# Side-chain swaps in a minibinder against Blastula protease 10-like

Target, Blastula protease 10-like from Hyalella azteca (possibly a single domain): TNLKTCKLDKDPCLNQGYMGPACKCLCPPGTKGKNCEVLKMSYEDAMLKLFWPNSTKITKPNTVVQTPGYPDAVNSELVMDIVLQAGKCERVVLTFEGFSVMERSAQGLCQSDKLAIKSKVDDASPRTFCGKEILPGQVFKSDQSLLILSYHGFNYAGVWGNNGGTTGWKALFTKERIPGCTG

Starting minibinder, 90 residues: GGGSSAADEEAVRKYSSQVRRVLSIKDEEEKFKAVLEVLIAIRYESPEALKEVLKIVKEEDPELLERIFETLEAKGKTEFLSKLKKLVAQ

The target site combined loops (including N75, E77, Q111 and F154), neighbouring strands and a helical stretch bearing Y156, V159 and W160. Binder helix 2 lay across the site's aromatic residues, while the loop between binder helices 4 and 5 hydrogen-bonded to the target's loops. All structures and outcomes here were computed, and none was measured in a lab.

## Mutant 1

With E to Y at position 79, the binder's hold on the target was predicted to tighten. Both residues, in helix 5, touched target E77 and hydrogen-bonded to it through the backbone, but tyrosine also reached target V79. Covering that valine, or removing a negative charge beside a glutamate, may have helped. The swap was kept.

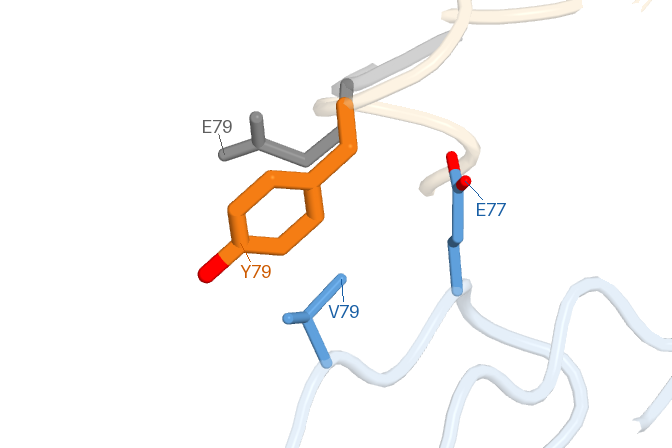
E to Y at position 79, with the old side chain gray, the new one orange, and target E77 and V79 blue. In every panel, a dashed line is a polar contact in that particular model; the text counts only contacts that most of the models share.

## Mutant 2

Once K to A at position 75 and K to F at position 77 were made, expected binding fell far below the best design so far. Binder K75, in helix 4, had touched target V159, while loop residue K77 had hydrogen-bonded to the backbone of target N75, F154 and N155. A phenylalanine ring cannot donate those bonds, a plausible cause, though the mutant could not be placed reliably. Both swaps were dropped.

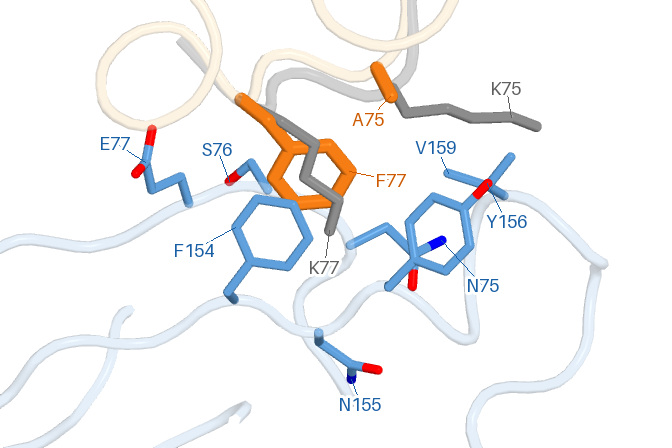
K to A at position 75 and K to F at position 77, near target N75, F154, N155 and V159.

## Mutant 3

For K to F at position 77 with F to L at position 80, predicted binding was much lower. The lysine's amine went, as did the helix 5 ring that had rested on target F154. Either loss could have mattered, and the new contacts were uncertain. Neither swap was kept.

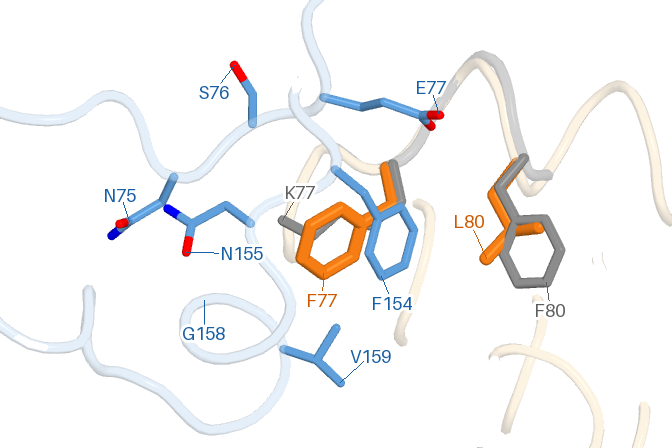
K to F at position 77 and F to L at position 80, overlaid on the earlier pose by target E77 and F154.

## Mutant 4

Against the target, the form with Y to N at position 79 was predicted to perform worse than the best design so far. Asparagine kept the backbone bond to target E77 and still touched target V79, but no longer lay against the glutamate. The broader ring probably covered this patch better, and tyrosine stayed.

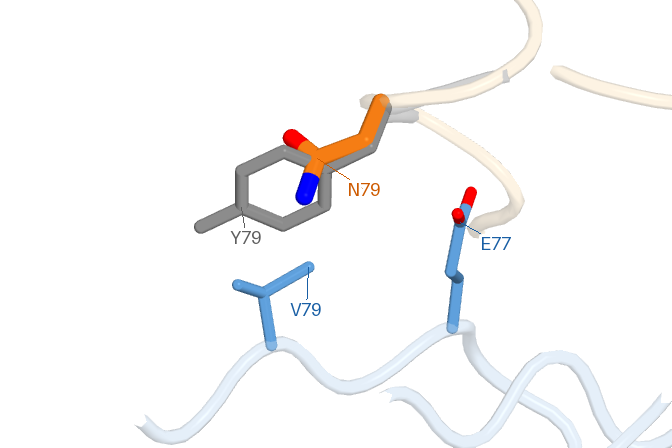
Y to N at position 79, beside target E77 and V79.

## Mutant 5

With Y to N at position 79 and F to Y at position 80, the modelled hold loosened. The original rings had touched target E77, V79 and F154; their replacements had no dependable placement. Asparagine alone had already hurt, so the effect of the added hydroxyl at 80 remained unclear. Both were discarded.

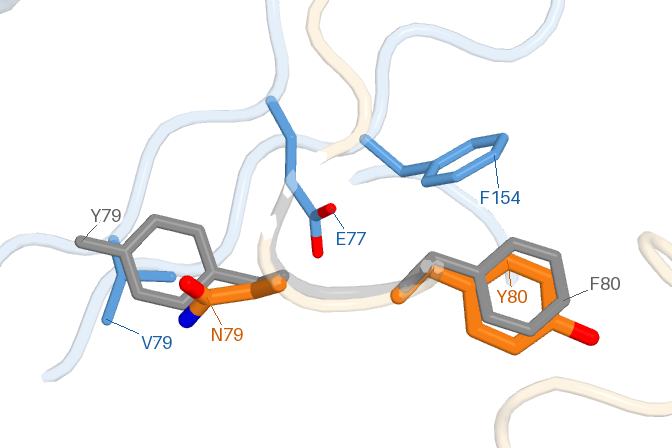
Y to N at position 79 and F to Y at position 80, near target E77, V79 and F154.

## Mutant 6

Once K to P at position 77 was introduced, binding was expected to decrease sharply. No trustworthy arrangement emerged, but proline cannot replace lysine's hydrogen bonds to the target backbone and may also have distorted the binder's loop. Lysine was retained.

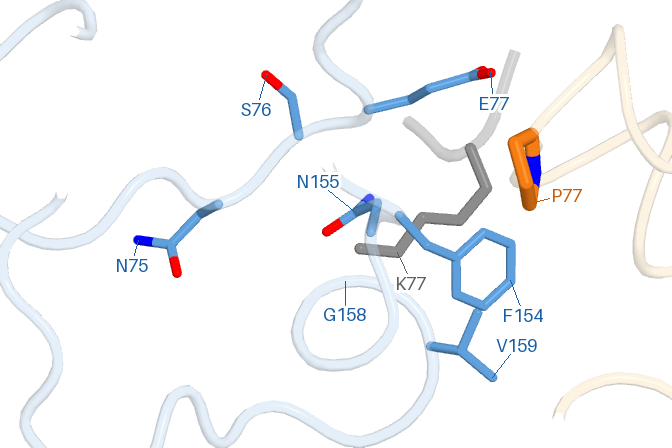
K to P at position 77, near target N75, F154 and N155.

## Mutant 7

For L to A at position 36 with A to L at position 41, computed binding was far lower. In helix 2, L36 had touched target W160, and A41's backbone had hydrogen-bonded to target Q111. Lost hydrophobic cover or added bulk could be responsible, but the mutant's position was too uncertain to tell. Neither was carried forward.

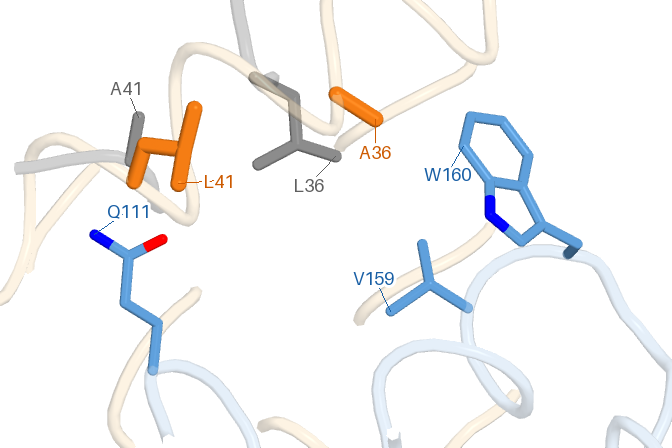
L to A at position 36 and A to L at position 41, near target Q111, V159 and W160.

## Mutant 8

The form with K to F at position 77 and Y to E at position 79 was predicted to perform far worse than the best design so far. It gave up lysine's bonds to the target backbone and the tyrosine that reached target V79. Both losses probably counted, although no convincing complex was modelled. It was dropped.

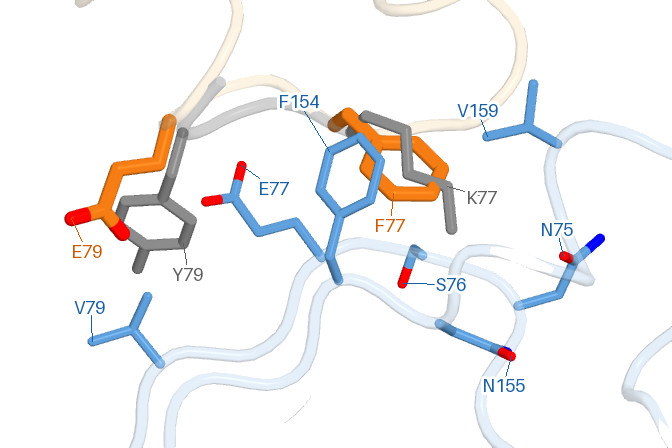
K to F at position 77 and Y to E at position 79, near target E77, V79 and F154.

## Mutant 9

With L to Y at position 36 and F to M at position 80, the predicted hold loosened greatly. Binder L36 and F80 had rested on target W160 and F154, respectively. The new shapes may have fitted those rings poorly, but their contacts could not be established. Neither swap was kept.

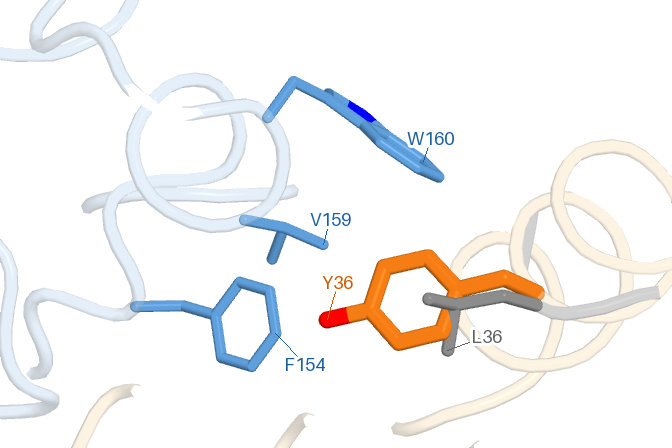
L to Y at position 36, overlaid on the earlier pose by target F154, V159 and W160.

## Mutant 10

Once F to M at position 32 and I to L at position 40 were made, expected binding rose far above the best design so far. In helix 2, methionine settled against target W160, which phenylalanine had only grazed. Leucine kept isoleucine's contacts with target F154 and Y156 and added Q111.

Binder K33 gained a backbone hydrogen bond to target Y156, and binder L36 reached target Y156 and V159, while binder R43 left target F154. Flexible methionine and differently branched leucine may together have seated the helix more snugly. Both were carried forward.

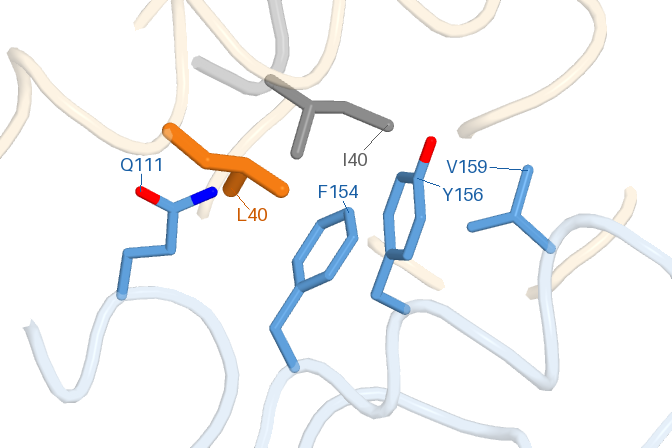
I to L at position 40, among target Q111, F154, Y156 and V159.

## Mutant 11

For I to A at position 42 with K to N at position 75, predicted binding was higher. Position 42, in helix 2, made no consistent target contact before or after. The new asparagine still touched target V159 and added a hydrogen bond to target N75, a pairing suited to amides, though neither swap was tested alone.

Binder R43 traded a hydrogen bond to the target S112 backbone for one to H152, and binder Y44 shifted from target H152 to L109 and C110. Both swaps were kept.

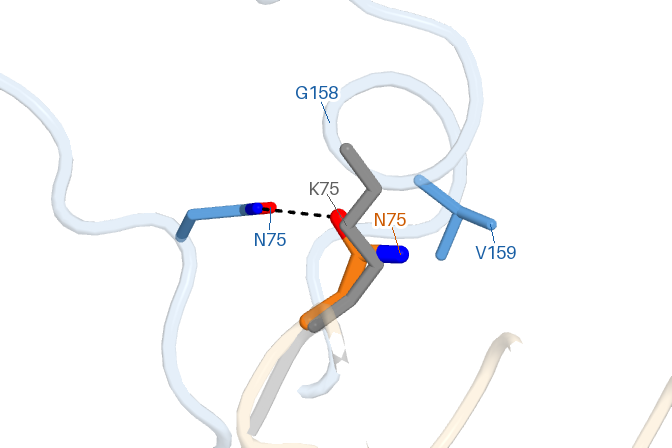
K to N at position 75, near target N75, G158 and V159.

## Mutant 12

The form with K to R at position 77 was predicted to perform about on a par with the best design so far. Arginine, also a positively charged donor, preserved lysine's hydrogen bonds and added contact with target S76 and V159. Binder T71 met target W160, but binder N75 lost its bond to target N75, perhaps offsetting the gains. Lysine stayed.

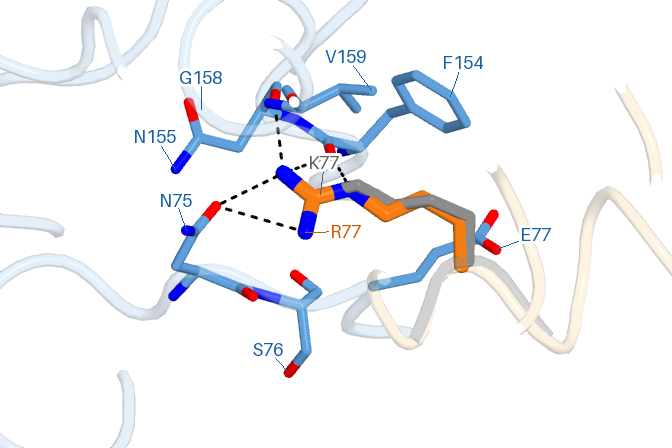
K to R at position 77, near target N75, S76, F154 and N155.

## Mutant 13

With T to Y at position 71, the modelled hold loosened sharply. Threonine, in helix 4, had only brushed target V159 and W160. Tyrosine leaned on W160, but target E77 lost its salt bridge with binder R43 and its contact with binder K77. The bulky ring may have shifted the binder, and was not kept.

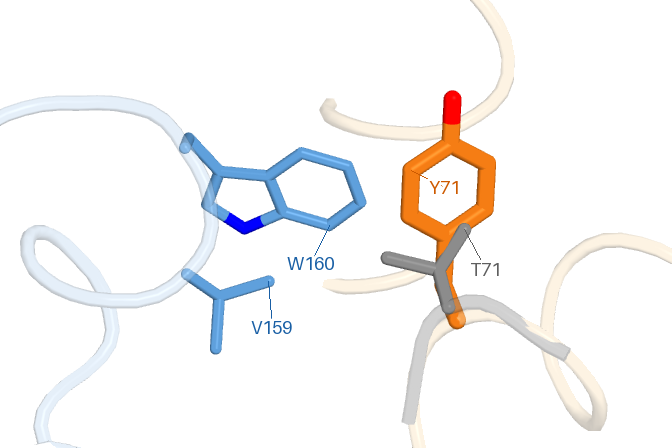
T to Y at position 71, beside target V159 and W160.

## Mutant 14

Once R to K at position 43 and G to D at position 76 were made, binding was expected to drop steeply. Arginine, in helix 2, had bonded to target E77, H152 and the Q111 backbone; the shorter lysine merely grazed H152. In the loop, aspartate lost glycine's backbone bond with target E77, possibly through charge repulsion or backbone strain. Binder N75 and K77 also lost bonds to target N75. Both swaps were dropped.

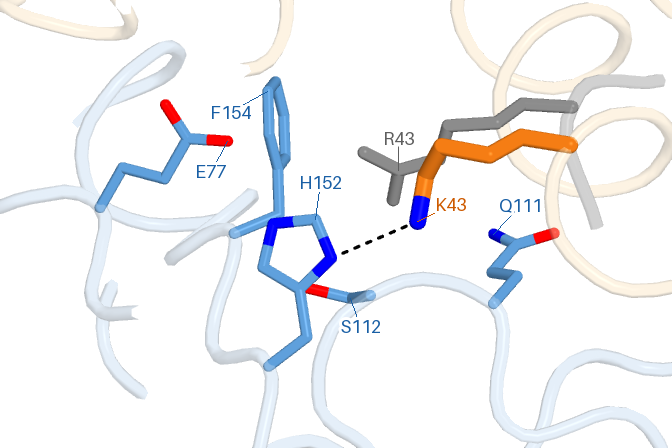
R to K at position 43, near target E77, Q111 and H152.

## Mutant 15

For L to V at position 36 with E to K at position 37, computed binding was much lower. Both original helix 2 residues had touched target Y156, and the leucine also met target W160. Shorter reach or reversed charge may have hurt, but no reliable placement showed which. Neither was kept.

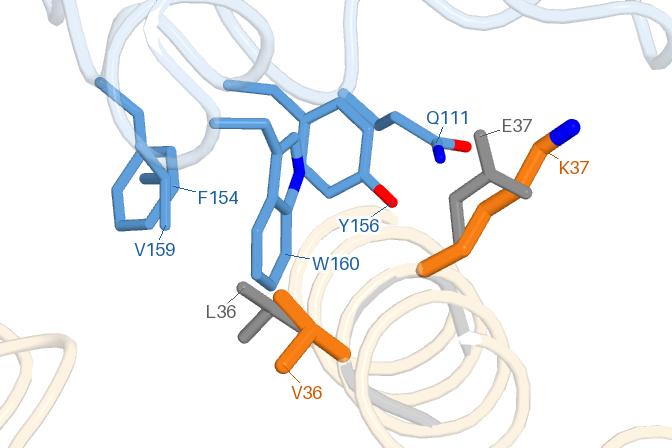
L to V at position 36 and E to K at position 37, overlaid on the earlier pose by target Y156 and W160.

## What this target wants

The best design overall was mutant 11, with a confidently modelled interface and predicted binding far better than the start: GGGSSAADEEAVRKYSSQVRRVLSIKDEEEKMKAVLEVLLAARYESPEALKEVLKIVKEEDPELLERIFETLEANGKTYFLSKLKKLVAQ

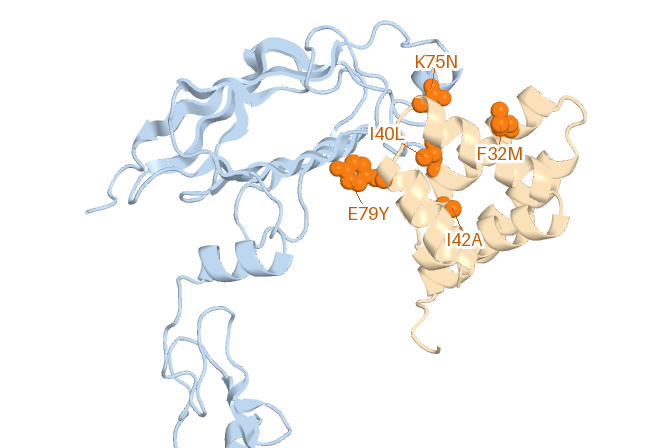
The final complex, with the target pale blue, the binder pale orange and side chains changed from the start as orange spheres.

Along binder helix 2, the predictions favored nonaromatic hydrophobic side chains, M32, L36 and L40, against target W160, Y156 and F154. Binder R43 offered a long, charged donor linking target E77, Q111 and H152.

At binder position 77, they favored lysine or arginine, bonding to the backbone of target N75, F154 and N155. Nearby, binder N75 supplied an amide, the backbone of G76 and residues 78 to 80 held target E77, and the rings of binder Y79 and F80 covered target V79 and F154.

Single swaps in the binder argued against proline at 77, tyrosine at 71, and glutamate or asparagine at 79. The predictions also disfavored phenylalanine at 77 and the replacements tried for L36, E37, A41, R43, G76 and F80, but these came only in pairs, so their individual costs remained uncertain.